One phenylalanine stands out on this target, a bulky aromatic ring in a helix where most of its neighbors are alanines. The target is a STAS/SEC14 domain-containing protein from Oceanicoccus, and the binder is a nanobody, a single antibody domain that grips mainly through three loops, CDR1, CDR2 and CDR3. Every structure here is modelled, and every gain, loss or lack of change is a computed estimate, not a measurement.

Target sequence: MNMPCVPKWLGKIIHWNFKGEITTEQLIDTFAELYGDARFDDTRGQVRNYREIKGAFTVEDVRKIAAYDRAAAKTNPYMKVAVVTTGHETHSAFAALYDAELYDTNWEISLFTCEEEALAWVG

Starting nanobody: QVQLVESGGGLVQAGGSLRLSCAASGFTFGDSIMAWYRQAPGKEREWVAAIVVSTGYARYADSVKGRFTISRDNAKNTVYLQMNSLKPEDTAVYYCNVHPIRDDRLTDPYWGQGTQVTVSA

The predicted pose of the binder on its target:
Amino acid sequence: MNMPCVPKWLGKIIHWNFKGEITTEQLIDTFAELYGDARFDDTRGQVRNYREIKGAFTVEDVRKIAAYDRAAAKTNPYMKVAVVTTGHETHSAFAALYDAELYDTNWEISLFTCEEEALAWVG
Amino acid sequence: QVQLVESGGGLVQAGGSLRLSCAASGFTFGDSIMAWYRQAPGKEREWVAAIVVSTGYARYADSVKGRFTISRDNAKNTVYLQMNSLKPEDTAVYYCNVHPIRDDRLTDPYWGQGTQVTVSA
Repeated sequence: MNMPCVPKWLGKIIHWNFKGEITTEQLIDTFAELYGDARFDDTRGQVRNYREIKGAFTVEDVRKIAAYDRAAAKTNPYMKVAVVTTGHETHSAFAALYDAELYDTNWEISLFTCEEEALAWVG
Repeated sequence: QVQLVESGGGLVQAGGSLRLSCAASGFTFGDSIMAWYRQAPGKEREWVAAIVVSTGYARYADSVKGRFTISRDNAKNTVYLQMNSLKPEDTAVYYCNVHPIRDDRLTDPYWGQGTQVTVSA
């Protein structure tokens, strides 16, 4: 098992390129490892690129991911999370679900189809 | 079986207001994500606003924030788009869509027929 994608730090931004069939458990393991990393406390932006992922998340998958991010928001309260997708309408619906689960945090969630725009937005 | 019927479009002068309605049937209204999109002539359809029907949590495109409000009425299975401070660039056919949640999955979207909004200078 293990890491479906190794994150790359670009200064204080973490960049993820997810590819292929990835389970929610694999994603959560990757996020849990990141959130335990000492560099996370100084991270203020994440770019999560899902353009090449196969399959689809369920509603429960989105809620589990959001629950991990909500927990991380208790120790790192300010984060910009740029989600990069192919732009299908279902992705906007999932973004609304994810954002609703984090409504009471100071994490900002935004959806992009272009990785360069996402990187610029996170700063 | 899933049906969405938009209404409330029309002709309005710039600065005016309109309220669009999207009456929904054929799915569990509270277990859905509903949204408004719009399409101007010669342009691609663009997302305007979305609502998580169970919670009422709303999201908006930057171009409409502060001017448009999406809401729902659970008793009427209806989603609304209140459009204030309308501009000529808001002229478009407005479409309602829905992603029902079935067996823990968002289905492919269902679309309404659209309602024309025309904002004159």

The phenylalanine is the target's Phe94. Around it the helix offers Ala93, Ala95, Ala96 and Leu97, a greasy, low-relief surface. Polar and charged groups ring that patch: Glu89 and Thr90 on one side, Asp99 and Tyr103 on another, and Thr58, Val59 and Glu60 on a separate stretch. In the starting model, CDR1 and CDR2 cover much of the alanine-rich helix, while CDR3 reaches across to Val59 and Glu60. Binder residues are counted straight along the chain, not by an antibody numbering scheme.

## Asparagine 97 to tyrosine

The first mutant altered the start of CDR3. Asn97 of the binder sat at the edge of the interface, making only slight contact with the target's Glu89.

Modelled in complex with the target, the tyrosine 97 mutant was seemingly a much weaker binder, so the starting design remained the current lead. The model did not settle on a trustworthy placement, leaving no new contacts to interpret. A likely reason is size: tyrosine is far larger than asparagine, and this spot may have little room to spare.

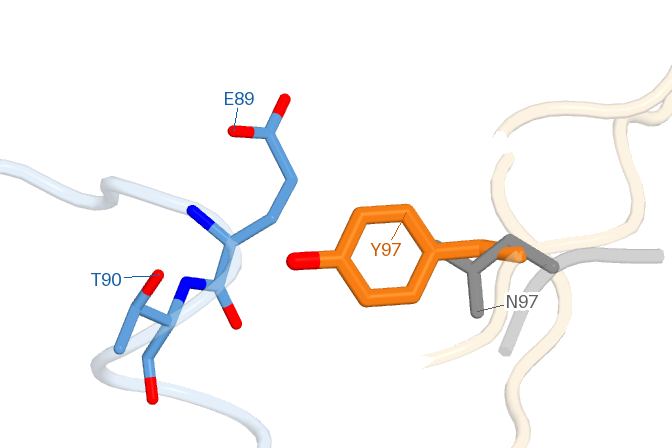
Close-up of asparagine 97 to tyrosine, with the old side chain in gray, the new one in orange, and the target's Glu89 and Thr90 in blue. Dashes in these pictures mark polar contacts in a single prediction; a bond that most other predictions lack is treated as absent in the text.

## Arginine 59 to tyrosine, with aspartate 104 to glutamate

This mutant carried two changes. Arg59, in CDR2, lay against the target's Ala95, Ala96 and Asp99 and formed a salt bridge with Asp99. Asp104, in CDR3, hydrogen-bonded to Thr58 and to the backbone of Glu60, while its own backbone paired with that of Val59. Its negative charge also sat close to that of Glu60.

Together, the two changes were expected to lower affinity for the target by a large margin, and the current lead stayed put. No reliable pose emerged, and with both residues altered at once, the loss can't be assigned to either.

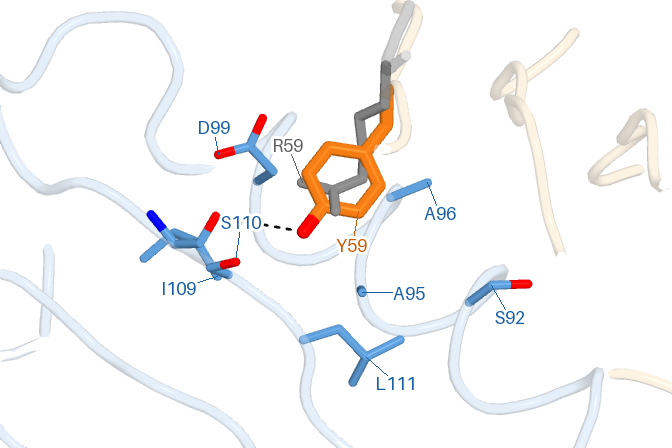
Close-up of arginine 59 to tyrosine, with the target's Ser92, Ala95, Ala96, Asp99, Ile109, Ser110 and Leu111.

## Leucine 106 to phenylalanine

Leu106, in CDR3, nestled against the target's Ala93, Phe94 and Leu97, at the heart of the greasy patch. The change swapped one hydrophobic side chain for a larger, aromatic one.

The predicted verdict was a badly impaired binder, and the current lead was kept. Again the model gave no dependable placement. Since both side chains are hydrophobic, the extra bulk of phenylalanine is the more likely culprit.

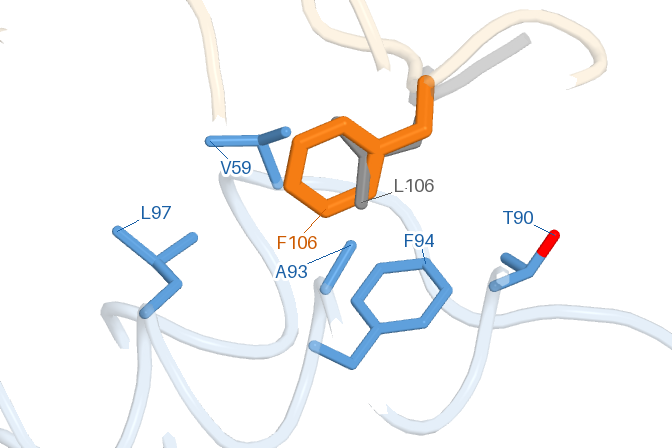
Close-up of leucine 106 to phenylalanine, with the target's Val59, Thr90, Ala93, Phe94 and Leu97.

## Threonine 107 to isoleucine, with proline 109 to arginine

Two changes came together near the end of CDR3. Both old residues were peripheral: Thr107 grazed the target's Thr90, and Pro109 grazed Glu89 and Thr90.

The double mutant, modelled with the target, was seemingly a far weaker binder, and the current lead was unchanged. An arginine near Glu89 might look attractive on charge alone, but the model never arrived at a believable arrangement to show such a pairing. Neither change can be singled out.

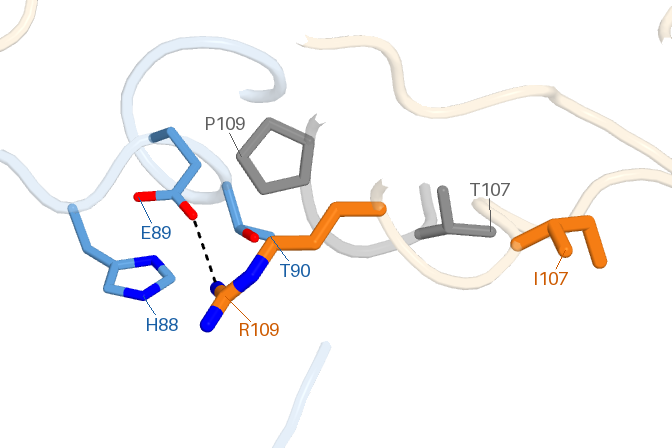
Close-up of threonine 107 to isoleucine and proline 109 to arginine, with the target's His88, Glu89 and Thr90.

## Isoleucine 33 to leucine

Ile33, in CDR1, rested on the target's Ala93 and Leu97. Leucine has the same atoms in a different branching pattern, so this change altered shape but not greasiness.

It was nonetheless expected to lower affinity for the target sharply, and the current lead held its place. With no confident model of the mutant, the contacts can't explain the result. Shape is the only obvious difference, so a close fit at this point is a reasonable guess.

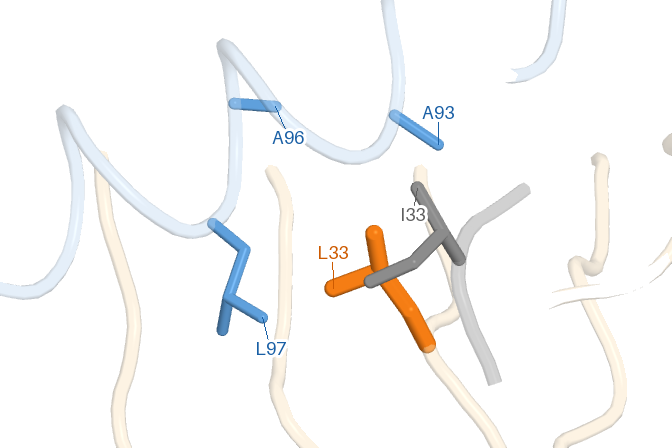
Close-up of isoleucine 33 to leucine, with the target's Ala93, Ala96 and Leu97.

## Valine 52 to isoleucine

Val52, in CDR2, covered the target's Ala96 and Leu97. The change added a single carbon to an already hydrophobic side chain.

The computed verdict was an impaired binder, though the loss was less severe than those before it. The current lead stayed. Ile52 touched the same two residues, Ala96 and Leu97, so the contact pattern doesn't account for the drop. Slight crowding from the added carbon is possible.

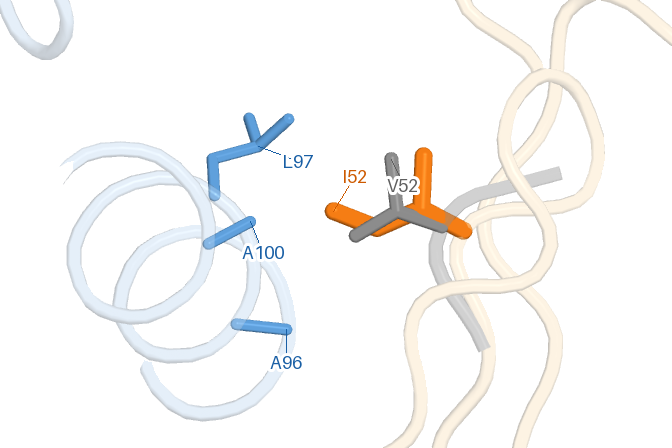
Close-up of valine 52 to isoleucine, with the target's Ala96, Leu97 and Ala100.

## Aspartate 104 to glutamate

Here the CDR3 change was made on its own. Asp104 held the target's Thr58 and the backbone of Glu60 by hydrogen bonds, alongside its backbone pairing with Val59. Glutamate keeps the negative charge but is one carbon longer.

The glutamate 104 mutant was seemingly a weaker binder in the model, and the current lead was retained. The backbone pairing with Val59 survived, and Glu104 gained a salt bridge with the target's Arg63, but the bonds to Thr58 and Glu60 vanished. Nearby, Val52 and Leu106 both let go of Leu97. The longer side chain probably gave up more at Thr58 and Glu60 than it gained at Arg63.

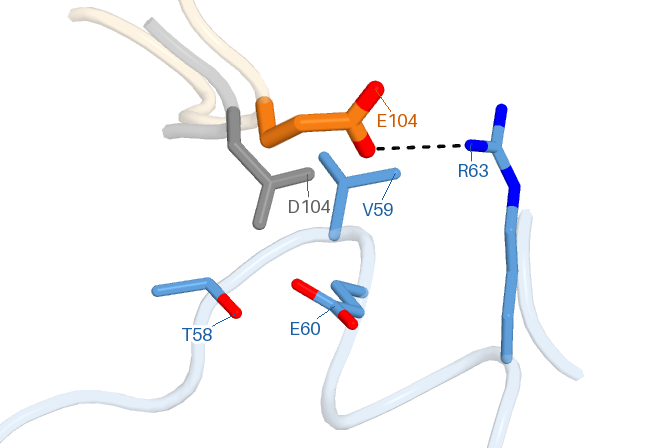
Close-up of aspartate 104 to glutamate, with the target's Thr58, Val59, Glu60 and Arg63.

## Tyrosine 57 to histidine

Tyr57, in CDR2, hydrogen-bonded to the target's Asp99 and lay against Asp99, Ala100 and Tyr103. Histidine is also a flat, aromatic residue, but a smaller one.

This change was expected to raise affinity for the target, and the histidine 57 mutant became the current lead. His57 kept its contacts with Ala100 and Tyr103 but lost both the hydrogen bond and the packing at Asp99. Fewer contacts don't explain a gain; at most, they suggest that the Asp99 bond was dispensable.

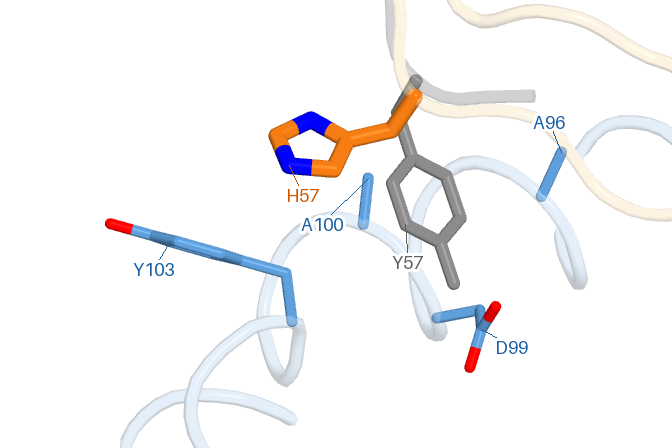
Close-up of tyrosine 57 to histidine, with the target's Ala96, Asp99, Ala100 and Tyr103.

## Histidine 99 to glutamine, with proline 100 to leucine

Two neighboring CDR3 residues changed together, on the histidine 57 background. His99 leaned on the target's Glu89, Thr90 and Ala93. Pro100 had no steady contact with the target.

The predicted verdict was an improved binder, and the double mutant became the current lead. Gln99 formed a hydrogen bond to Thr90, Leu100 still touched nothing consistently, and Leu106 now reached Val59. The new bond is a plausible source of the gain, since glutamine's polar end suits a threonine, but the part played by Leu100 was never isolated.

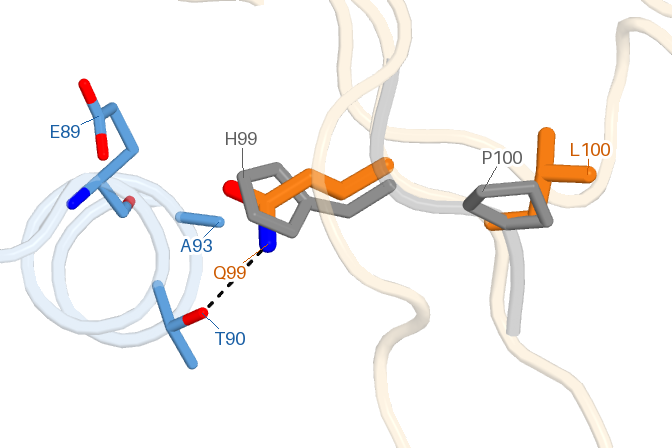
Close-up of histidine 99 to glutamine and proline 100 to leucine, with the target's Glu89, Thr90 and Ala93.

## Leucine 106 to phenylalanine, on the new lead

The same change was made again, now with different neighbors. In the current lead, Leu106 of the binder touched the target's Val59, Thr90, Ala93 and Phe94.

Modelled in complex with the target, the phenylalanine 106 mutant was seemingly a much weaker binder, and the current lead remained. This time there was a pose to inspect. Phe106 met the same four residues, while Asp104 gained contact with Thr58 and Pro109 with Glu89. Ile33 and Val52, however, both lost Leu97. The bulkier ring may have disturbed its neighbors' fit.

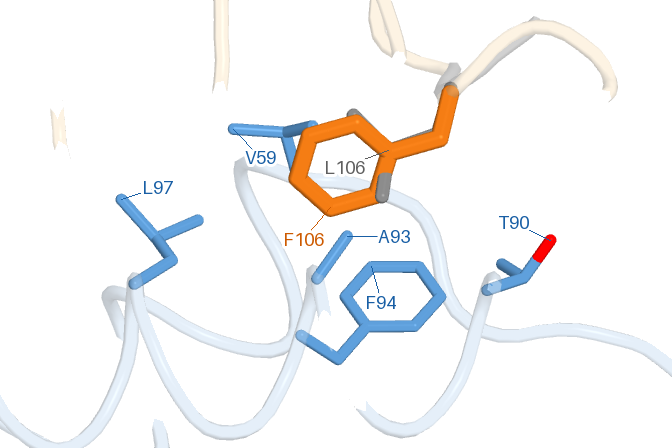
Close-up of leucine 106 to phenylalanine in the newer lead, with the target's Val59, Thr90, Ala93, Phe94 and Leu97.

## Valine 52 to threonine, with threonine 55 to tyrosine

Both changes fell in CDR2. Val52 now covered the target's Ala96, Leu97 and Ala100, while Thr55 only brushed Ala100.

The pair was expected to lower affinity for the target considerably, and the current lead was kept. Thr52 held on to Ala96 and Leu97 but lost Ala100; Tyr55 swung its slight contact to Arg63. Asp104 gained packing on Thr58, and Leu106 lost Val59. Threonine is more polar than valine and so less suited to a greasy surface, but the tyrosine may have contributed just as much.

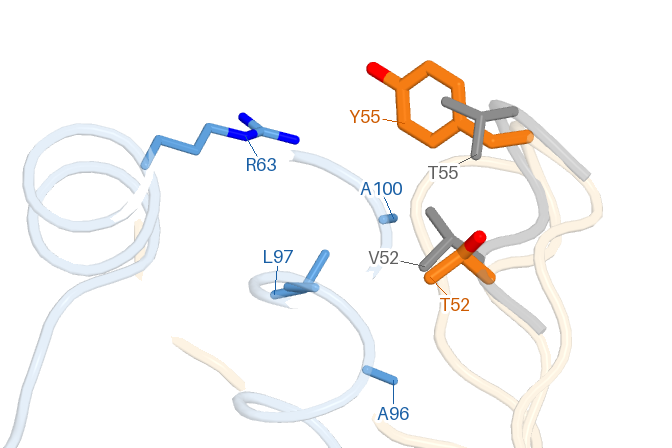
Close-up of valine 52 to threonine and threonine 55 to tyrosine, with the target's Arg63, Ala96, Leu97 and Ala100.

## Glutamine 99 to arginine

Gln99, in CDR3, supplied the hydrogen bond to the target's Thr90. Arginine is longer and positively charged, with the acidic Glu89 close by.

The computed verdict was a severely impaired binder, and the current lead stood. The model offered no firm placement, so there was no sign of a compensating salt bridge. Arginine's greater length may simply not fit here.

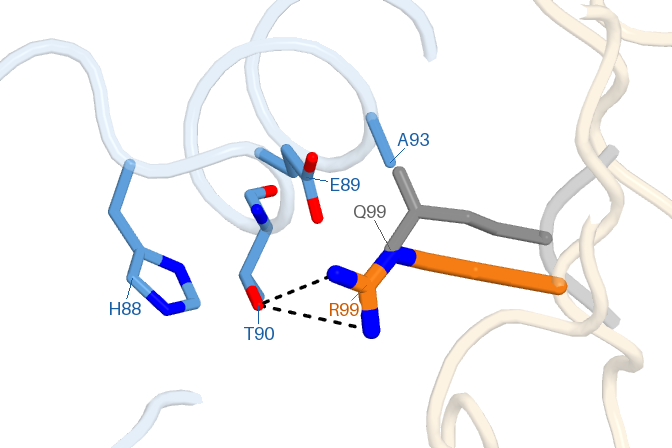
Close-up of glutamine 99 to arginine, with the target's His88, Glu89, Thr90 and Ala93.

## Asparagine 97 to tyrosine, with aspartate 104 to arginine

This mutant paired the earlier change at 97 with a charge reversal at 104. Asn97 still made only marginal contact with the target's Glu89, while Asp104 bonded to Thr58, Val59 and Glu60 as before.

The double mutant was seemingly a far weaker binder in the model, and the current lead was unaffected. No usable pose came out. Tyrosine 97 had already fared just as badly alone, so it may account for much of the loss, but this pairing can't show what arginine 104 added.

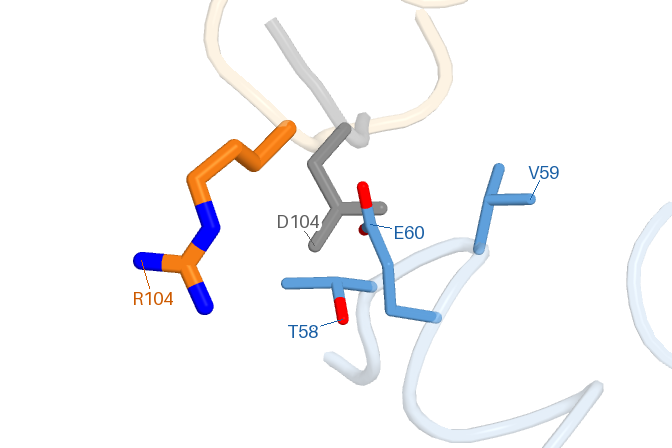
Close-up of aspartate 104 to arginine from the double mutant, with the target's Thr58, Val59 and Glu60.

## Glutamine 99 to valine, with aspartate 104 to asparagine

One change removed a polar group, and the other removed a charge. Gln99 held the target's Thr90; Asp104 held Thr58, Val59 and Glu60.

Together they were expected to lower affinity for the target, by a clear but not drastic amount, and the current lead survived. Asn104 kept all three hydrogen bonds, losing only its packing on Glu60. Val99 dropped the bond to Thr90 and settled on Ala93 instead. Leu106 traded Thr90 for Leu97, and Pro109 gained Glu89. The lost Thr90 bond is a reasonable suspect, though the two changes weren't separated.

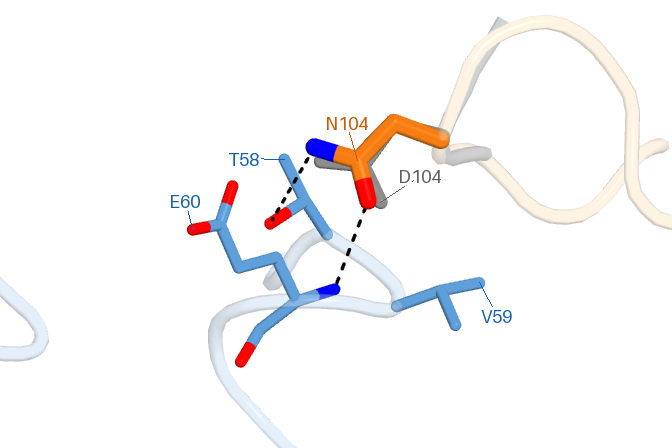
Close-up of aspartate 104 to asparagine, with the target's Thr58, Val59 and Glu60.

## Aspartate 104 to glutamate, on the newer lead

This change also returned, against the improved background. Asp104 still carried its bonds to the target's Thr58 and Glu60, plus the backbone pairing with Val59.

The predicted verdict was an impaired binder, and the current lead stayed. Only the backbone pairing with Val59 remained, and this time no salt bridge to Arg63 appeared. As before, one extra carbon seems enough to cost the side chain its partners.

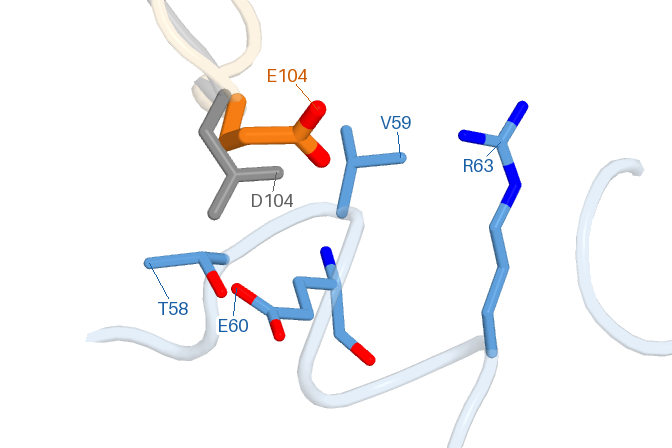
Close-up of aspartate 104 to glutamate in the newer lead, with the target's Thr58, Val59, Glu60 and Arg63.

## Proline 109 to isoleucine

Pro109, late in CDR3, made light contact with the target's Glu89. Isoleucine is hydrophobic too, but lacks proline's rigid ring.

Modelled with the target, the isoleucine 109 mutant was seemingly a much weaker binder, and the current lead was kept. Ile109 of the binder grazed His88, Glu89 and Thr90. Gln99, Asp104 and Leu106 each picked up a contact, on Thr90, Val59 and Leu97 respectively, while Ile101 lost Val59. That tally doesn't explain so large a drop. Losing proline's stiffness could matter, but this is a guess.

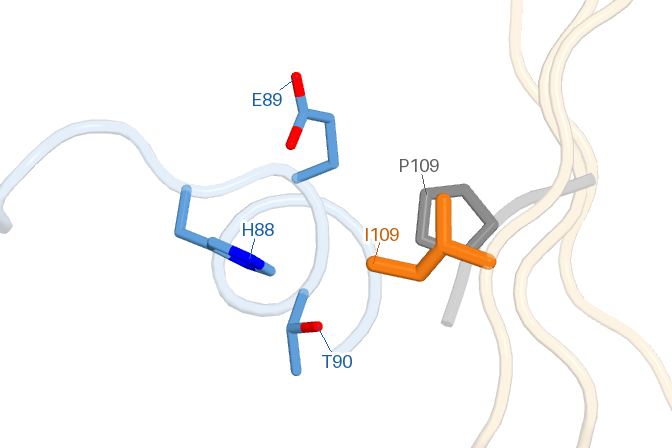
Close-up of proline 109 to isoleucine, with the target's His88, Glu89 and Thr90.

## Aspartate 104 to arginine

The charge reversal was now made alone. Asp104's side chain bonded to the target's Thr58 and to the backbone of Glu60, and arginine would put a positive charge near the acidic Glu60.

It was expected to lower affinity for the target, and the current lead held. Arg104 kept the backbone pairing with Val59, but its side chain made no lasting contact with Thr58 or Glu60. The much larger side chain apparently could not replace what aspartate had provided.

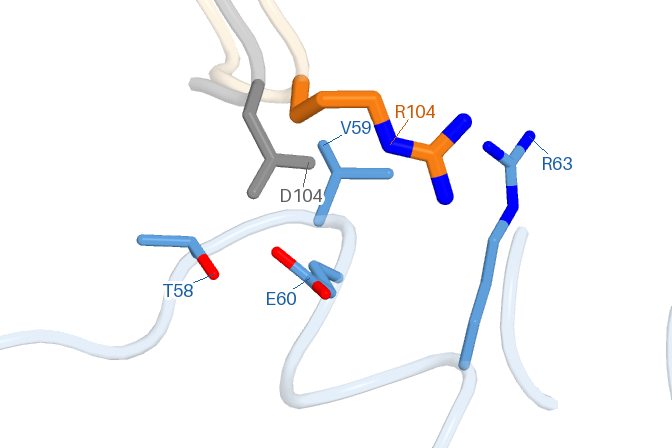
Close-up of aspartate 104 to arginine, with the target's Thr58, Val59, Glu60 and Arg63.

## Arginine 59 to leucine

Arg59, in CDR2, made a salt bridge with the target's Asp99, hydrogen-bonded to the backbone of Ile109, and lay over Ala95, Ala96 and Asp99. Leucine can do only the last of these.

The predicted verdict was an improved binder, and the leucine 59 mutant became the current lead. Leu59 kept all three packing contacts. Trp47, in the framework, gained Ser92 and Leu111, and Gln99 gained Glu89, while Ile33 lost Leu97. A greasy side chain probably suits the alanines well enough to outweigh the lost polar bonds.

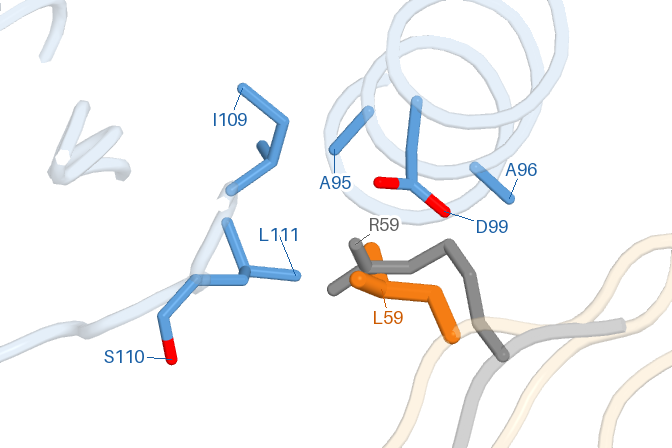
Close-up of arginine 59 to leucine, with the target's Ala95, Ala96, Asp99, Ile109, Ser110 and Leu111.

## The final design

That last mutant was the best overall, predicted to bind far better than the starting nanobody. It carries histidine 57, leucine 59, glutamine 99 and leucine 100.

Final nanobody: QVQLVESGGGLVQAGGSLRLSCAASGFTFGDSIMAWYRQAPGKEREWVAAIVVSTGHALYADSVKGRFTISRDNAKNTVYLQMNSLKPEDTAVYYCNVQLIRDDRLTDPYWGQGTQVTVSA

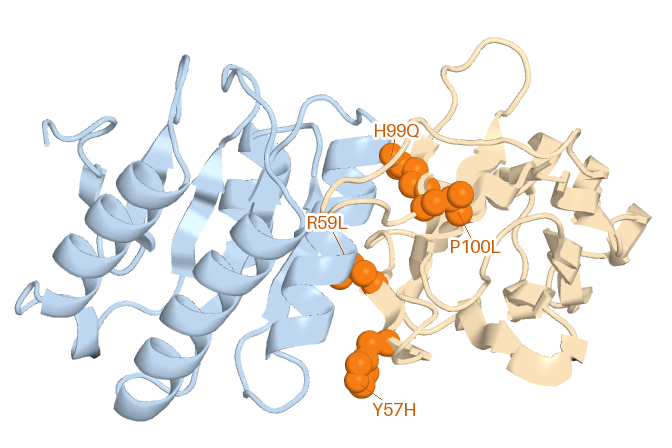
The whole final complex, with the target in pale blue, the binder in pale orange, and the side chains that differ from the start shown as orange spheres.

## What this target wants from a binder

The predictions favor a snug hydrophobic cover over the alanine-rich helix. Val52 and Leu59 in CDR2, Ile33 in CDR1 and Leu106 in CDR3 provide it. Size and shape matter: leucine at 33, isoleucine at 52 and phenylalanine at 106 were all predicted to weaken binding despite being hydrophobic. At 59, leucine was favored over a salt-bridging arginine; tyrosine there failed only alongside another change, so it remains unresolved. At 57, a histidine against Ala100 and Tyr103 was preferred to tyrosine, even without the bond to Asp99.

Around that patch, the polar contacts call for precision. Position 104 wants a short acidic side chain that reaches Thr58 and the backbone of Glu60. Glutamate and arginine were each predicted to be worse alone, and asparagine was tried only in a losing pair. Position 99 appears to suit glutamine, which bonds to Thr90, though its gain arrived together with leucine 100. Arginine is best avoided there, and valine lost only in combination.

At the rim, the predictions favor keeping Asn97 and Pro109, since tyrosine at 97 and isoleucine at 109 each cost a great deal. The broader lesson is that a light contact doesn't make a position free to change, and an extra bond or charge pair doesn't guarantee a better predicted binder.